Scientist: The target is a PIN domain-containing protein: MRLLLDTHIALWWLGDSPELADEIKDLIDTEPAVYLSAATPWEITVKQSVGKLAGPDDLAERVRDCQLTSLAITAGHGVKAGRLPPLHRDPFDRVLVAQAQTEGLTIVTRDKWIPQYDVPVMHA

The starting minibinder is: SKEEEKKFKEEFSKLRDSIIDKSRNHPEEFNAIYYYKQIARLQFKFSNSEKAKIALKKLKAYLKEIAQ

A model of the two together, with the target as the first chain:
């Protein structure tokens, strides 16, 4: 299974948070194809700059360096994200949906809006 | 802190011992991907400790050597 983690799932997995179910942690620990979008470090830095996410100043770099497979954002991902139906307005989540549709990935998320798109979702 | 150092040493030793045991005694169950991810999680968790950073870098190098 080829997984794409959203930002909260990535942070919860790295931090061994009780917010994330053990079954999901075990899956992320053992699956060879687990991706981290370039959108995640971008979202982290944005949320820290507006005071919505606590953590060390280099949190985004630590998440970037976490041994998950990096997934770059392409121009094609950007075009597709912008043209998604207006079901969800969060630009970071729209990029994840576009990437998952393009690359054939399953999004691991707790978000209620992402599953409304035509994209495979694993509810965390 | 002394409590954080103790916690790191316990978790690090458990991880190191698991890598050694699985690689030597259960090579068919050895999963380098799993262990790289466990090292990354400890690096994230103990990122404020220089001693932890050095120890985990050495463990990662060892894992890379035996996983080849």

Colleague: Nothing here is measured; all structures and effects on binding are computed predictions.

Scientist: Binder K37 lies against target W13 and D29 and hydrogen-bonds to the target backbone at I28 and E31, while binder A40 touches target Q67. Does K37→E + A40→T weaken or strengthen predicted binding?

Colleague: It weakens it greatly, leaving no reliable pose. Glutamate probably suits neither backbone carbonyls nor the acidic target D29, though either mutation could be responsible.

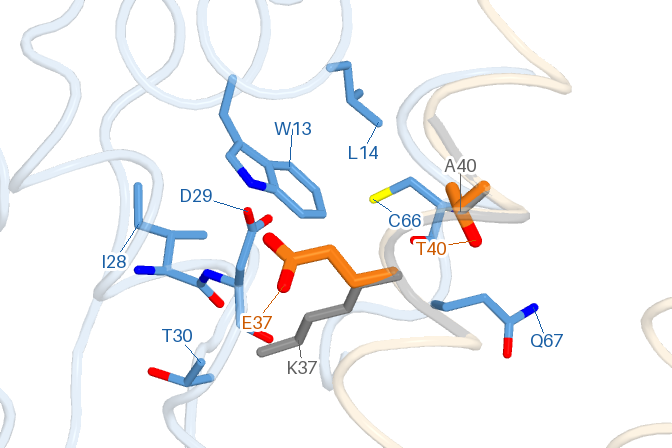
K37→E + A40→T overlaid on the earlier pose, with old side chains gray, new ones orange and target residues, including W13, D29 and Q67, blue. These views use one predicted model apiece and draw its polar contacts as dashes; only those that persist from model to model count as bonds in the text.

Scientist: Binder I33 touches target P32. Binder R41 forms salt bridges with target D16 and D29, hydrogen-bonds to target W13's backbone and rests against target W13, L14 and D16. Would I33→V + R41→S bind less well than the starting design?

Colleague: Yes, far less well in the prediction, with no dependable placement. Serine is probably too short to replace arginine's contacts, although valine may contribute.

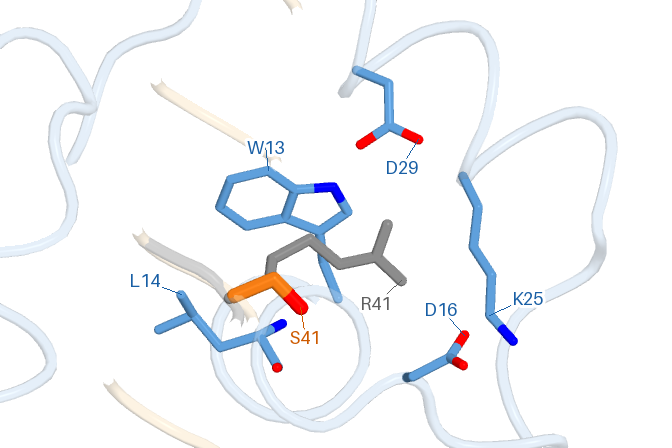
R41→S overlaid on the earlier pose near target W13, D16 and D29.

Scientist: Binder Y34 rests on target D29. Imagine a variant differing only by Y34→H. How would its affinity compare?

Colleague: Its predicted affinity is much lower, and its position uncertain. The smaller, more polar ring may cover this part of the target less well.

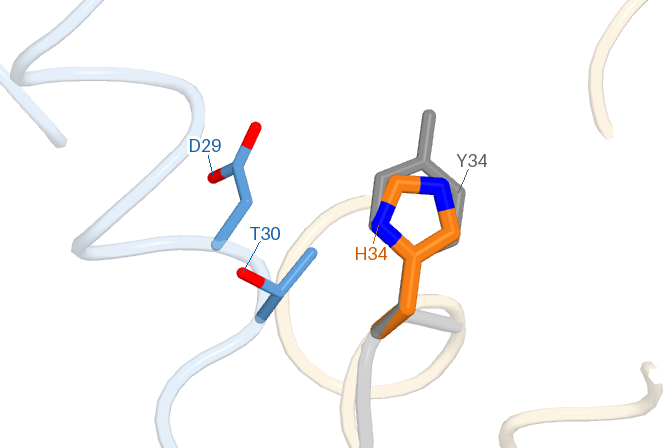
Y34→H beside target D29 and T30.

Scientist: Binder loop residue N48 just grazes target R62, and K58, in the binder's third helix, has no lasting target contact. Does N48→D + K58→E make this a weaker binder?

Colleague: No, a stronger one by prediction, and it becomes the working design. Binder D48 forms a salt bridge with target R62, while binder E58 still makes no stable contact. The new charge pair is the likelier cause, but neither mutation appears alone.

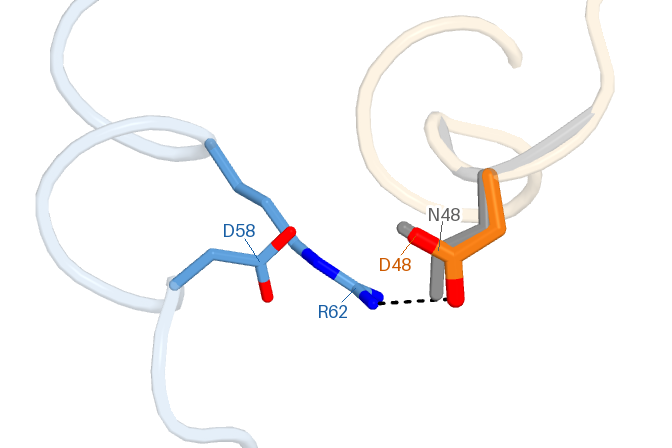
N48→D near target D58 and R62, with the old binder overlaid on the new pose.

Scientist: Back in the binder's second helix, R41 pairs with target D16 and D29 and bonds to target W13's backbone. Which direction does binding move with R41→W?

Colleague: Sharply downward in the prediction, and no convincing pose emerges. Tryptophan offers bulk without positive charge, which probably serves those acidic partners poorly.

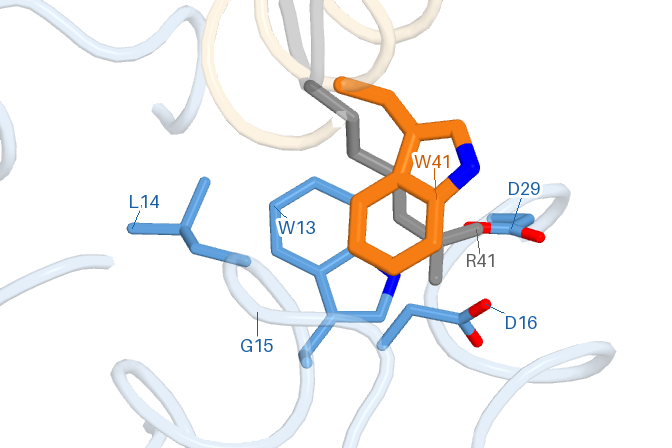
R41→W near target W13, D16 and D29.

Scientist: Binder A40 sits against target Q67. Does A40→D weaken or strengthen binding?

Colleague: It weakens predicted binding severely. Yet the aspartate touches target C66 and Q67 and hydrogen-bonds to the latter's backbone, so the contacts don't explain the loss. Stripping water from a charged group may cost more than they repay.

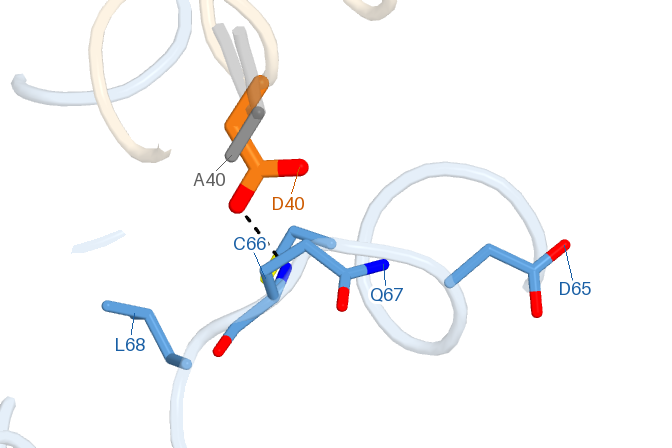
A40→D beside target C66 and Q67.

Scientist: Binder K37 touches target W13, D29 and L68, alongside its backbone hydrogen bonds. Would the K37→M variant bind less well than the working design?

Colleague: Yes, it is expected to bind far less well, and cannot be placed reliably. Methionine resembles lysine's hydrocarbon stem but lacks its charged, hydrogen-donating tip, suggesting that the tip matters.

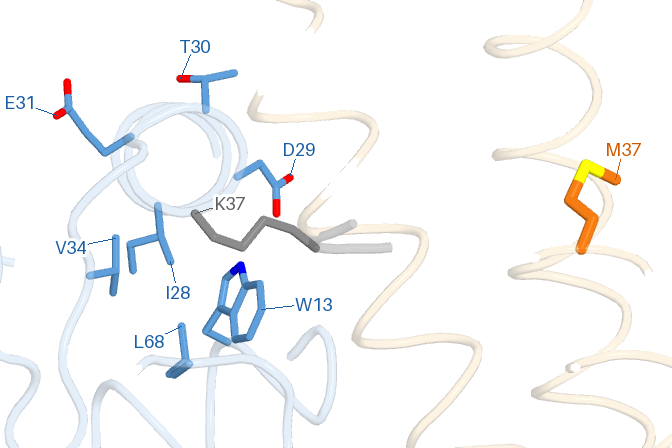
K37→M overlaid on the earlier pose near target W13, I28, D29 and E31.

Scientist: Binder Q38 hydrogen-bonds to target D29. If Q38→F is the only change, how does affinity compare?

Colleague: Computed affinity is much lower, with no trustworthy pose. Phenylalanine cannot supply that bond, and probably makes a poor neighbour for a carboxylate.

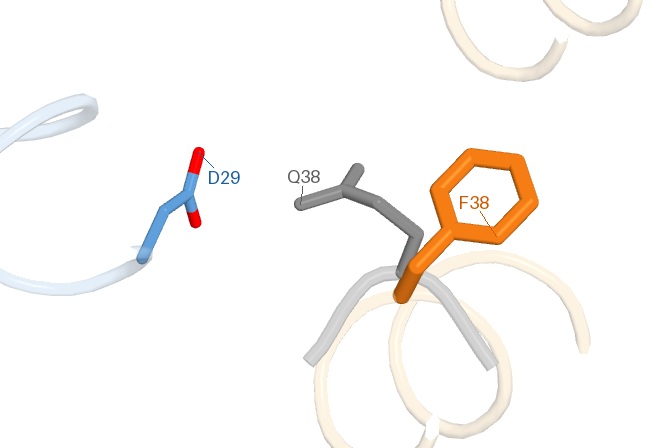
Q38→F beside target D29.

Scientist: Y36, in the binder's second helix, only brushes target Q67. Binder loop residue S47 touches and hydrogen-bonds to target R62. Does Y36→P + S47→A make the binder weaker?

Colleague: No, it is predicted to be stronger, and both mutations join the working design. Binder P36 settles against target Q67, and binder A47 still touches target R62, without the hydrogen bond. Binder R41 loses its packing against target D16, and binder K60 its hydrogen bond to target Q67. A closer fit may outweigh those losses and proline's usual cost in a helix, but the mutations' effects can't be separated.

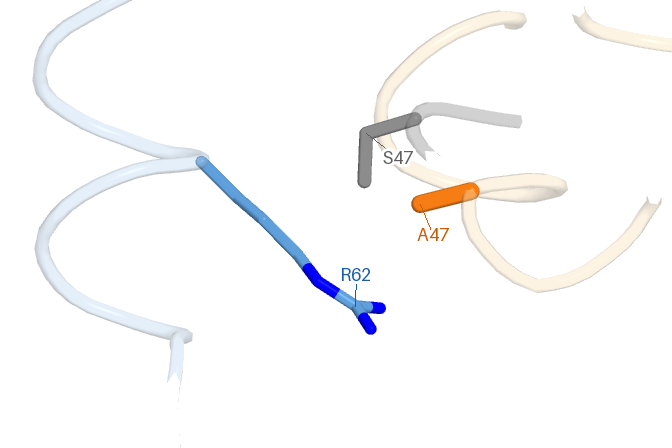
S47→A beside target R62.

Scientist: Binder K37 still reaches the target backbone at I28 and E31. Which way does binding move with K37→V?

Colleague: Predicted binding falls steeply, and the pose is unresolved. Valine is short and nonpolar, so it presumably loses both reach and hydrogen bonding.

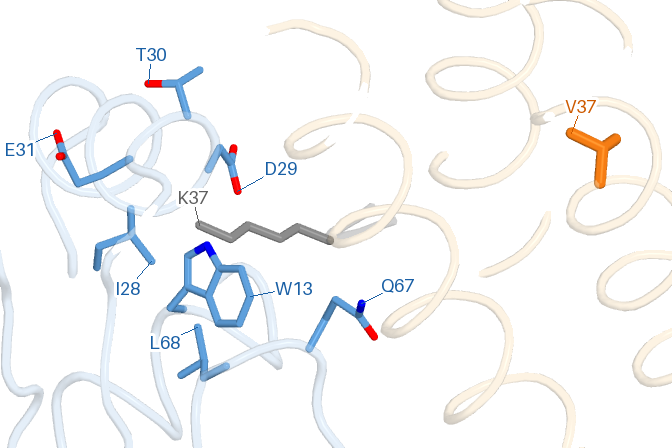
K37→V overlaid on the earlier pose near target I28, D29 and E31.

Scientist: K45, late in the binder's second helix, makes only glancing contact with target L14. Does K45→R weaken or strengthen binding?

Colleague: It strengthens modelled binding and is carried forward. Binder R45 lies against target G15 and D16, and binder F44 gains contact with target V63. Arginine's broad, flat end may cover this surface better, though no new salt bridge appears.

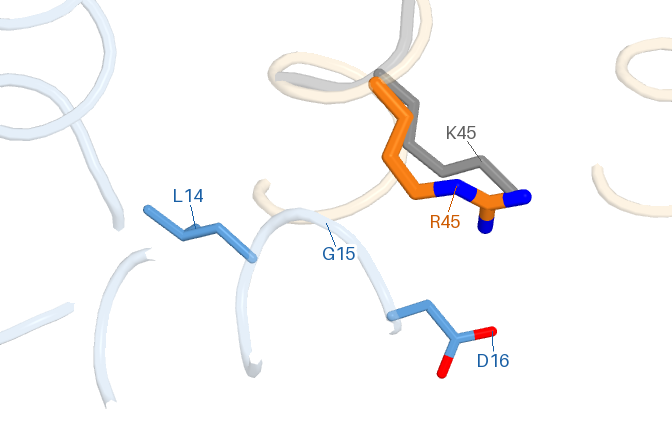
K45→R near target L14, G15 and D16.

Scientist: Binder A40 still touches target Q67. Would A40→L bind less well than the working design?

Colleague: Yes, far less well by prediction. The binder shifts, and the leucine finds no stable contact. Binder I33 loses target T30, while binder P36 and K37 lose target Q67. Together with the aspartate result, this suggests room for only a small side chain.

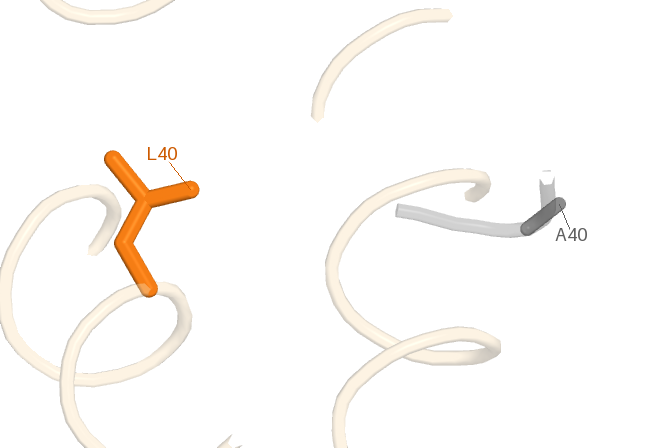
A40→L, with the old binder overlaid on the new pose.

Scientist: Binder P36 touches target Q67, and binder R41 bridges target D16 and D29. Picture the working design with P36→A + R41→P. How would its affinity compare?

Colleague: Expected affinity is much lower, with no credible placement. Proline at 41 removes the charge and may distort the helix, although the alanine could share the blame.

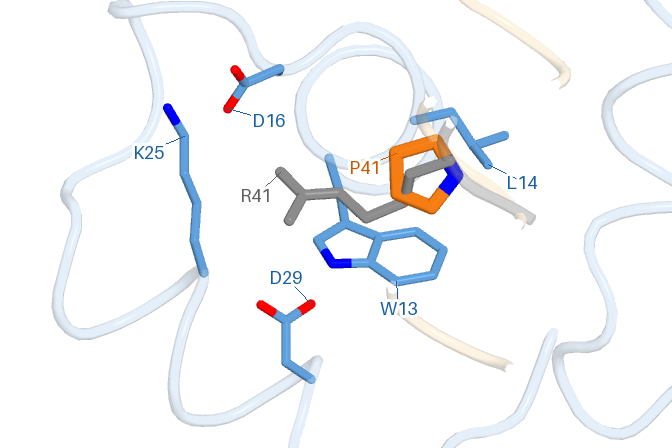
R41→P near target W13, D16 and D29.

Scientist: S18, in the binder's first helix, has no consistent target contact. Does S18→D make this a weaker binder?

Colleague: No, predicted binding is essentially unchanged, and the mutation isn't kept. Aspartate doesn't engage the target either, which probably explains why it matters so little.

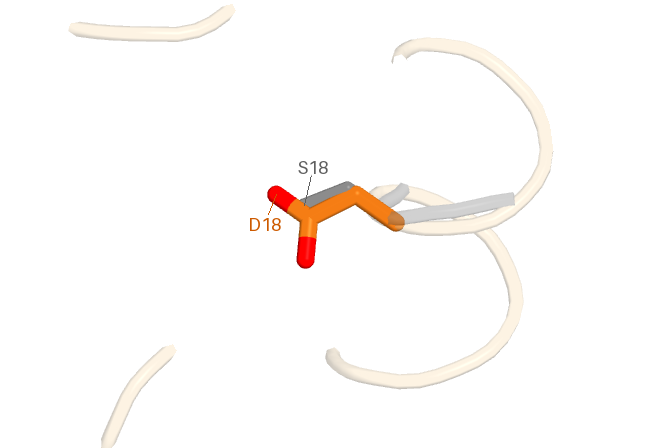
S18→D on the binder.

Scientist: Binder Q38 bonds to target D29, and binder F44 nestles among target L14, G15, L59, R62 and V63. Where does binding go with Q38→N + F44→D?

Colleague: Far downward in the prediction, without a dependable pose. Aspartate likely fits that largely hydrophobic patch badly, and the shorter asparagine may not reach target D29. Either could account for it.

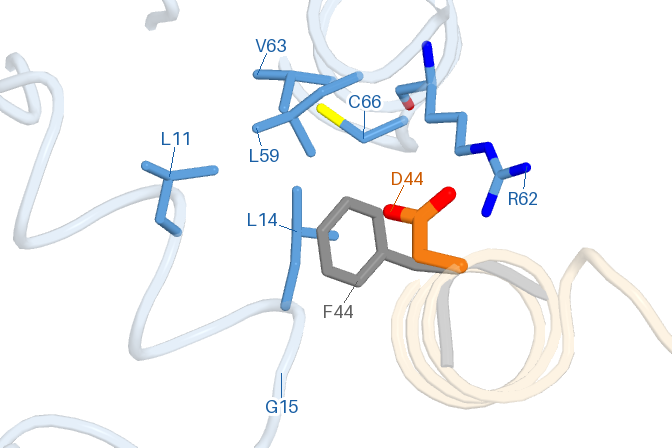
F44→D overlaid on the earlier pose near target L14, L59, R62 and V63.

Scientist: Binder I33 rests on target T30 and P32, and binder P36 on target Q67. Does I33→K + P36→A weaken or strengthen binding?

Colleague: It weakens predicted binding, though less drastically. Binder K33 scarcely reaches target P32, and binder A36 has no lasting contact. Binder K37 loses target Q67 but gains a hydrogen bond to target D29's backbone; binder F44 loses target V63, and binder A40 gains target C66. The lost packing probably outweighs the gains.

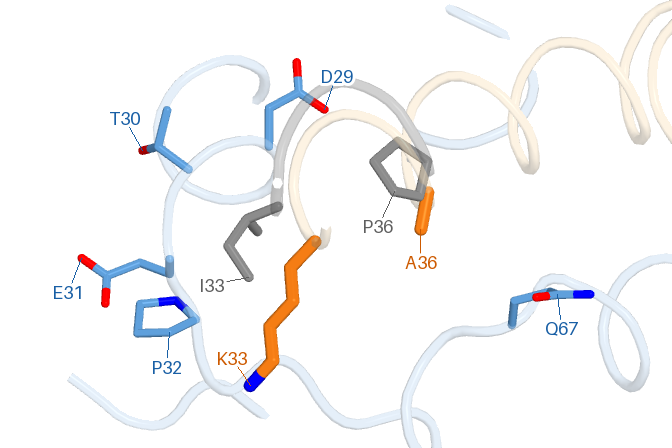
I33→K + P36→A near target T30, P32 and Q67.

Scientist: Binder K37 touches target W13, D29 and Q67 and bonds to the target backbone, while binder D48 pairs with target R62. Would K37→R + D48→N bind less well than the working design?

Colleague: No, about as well by prediction, so the working design stays. Binder R37 keeps the backbone bonds, adds one to target P32, and trades target Q67 for V34 and L68. Binder N48 holds target R62 by a hydrogen bond instead of a salt bridge. Binder Y34 gains target T30, and binder F44 loses target V63. Gains and losses may cancel, or both mutations may be nearly neutral.

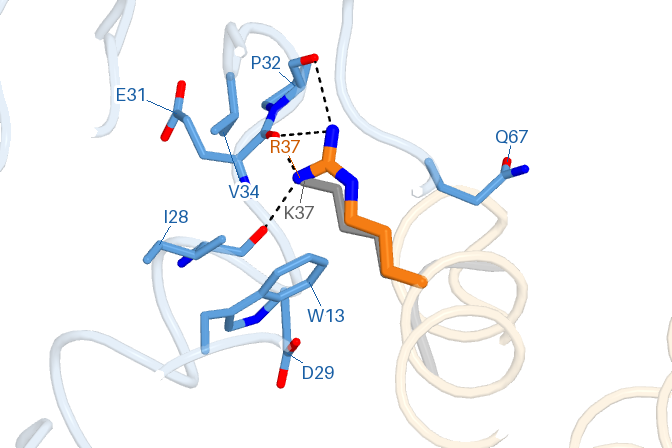
K37→R near target W13, I28, E31 and P32.

Scientist: Which design comes out best overall?

Colleague: The one carrying Y36→P + K45→R + S47→A + N48→D + K58→E, predicted to bind far better than the start, with a confidently modelled interface: SKEEEKKFKEEFSKLRDSIIDKSRNHPEEFNAIYYPKQIARLQFRFADSEKAKIALKELKAYLKEIAQ

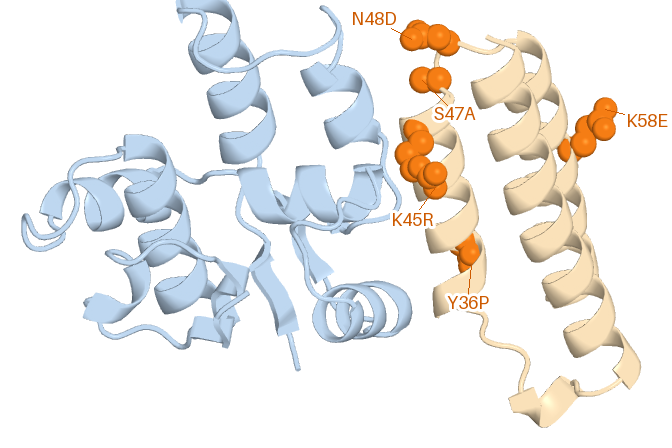
The whole final complex, with the target pale blue, the binder pale orange and side chains that differ from the start as orange spheres.

Scientist: What does this target want from a binder?

Colleague: The predictions favor an interface carried by the binder's second helix and the following loop. They favor long, positive hydrogen-bond donors at binder 37, facing the target backbone, and 41, between target D16 and D29. Binder Y34 and Q38 add packing and hydrogen bonding at target D29, binder F44 covers the hydrophobic patch, and arginine beats lysine at binder 45.

Position 40 of the binder does best with a small alanine. On the evidence of paired mutations only, the predictions also favor nonpolar packing from binder I33, P36 and A47, and an acid at binder 48 facing target R62. They argue against nonpolar replacements at binder 37, 38 or 41, histidine at 34, bulk or negative charge at 40, and probably charge at 33 or 44.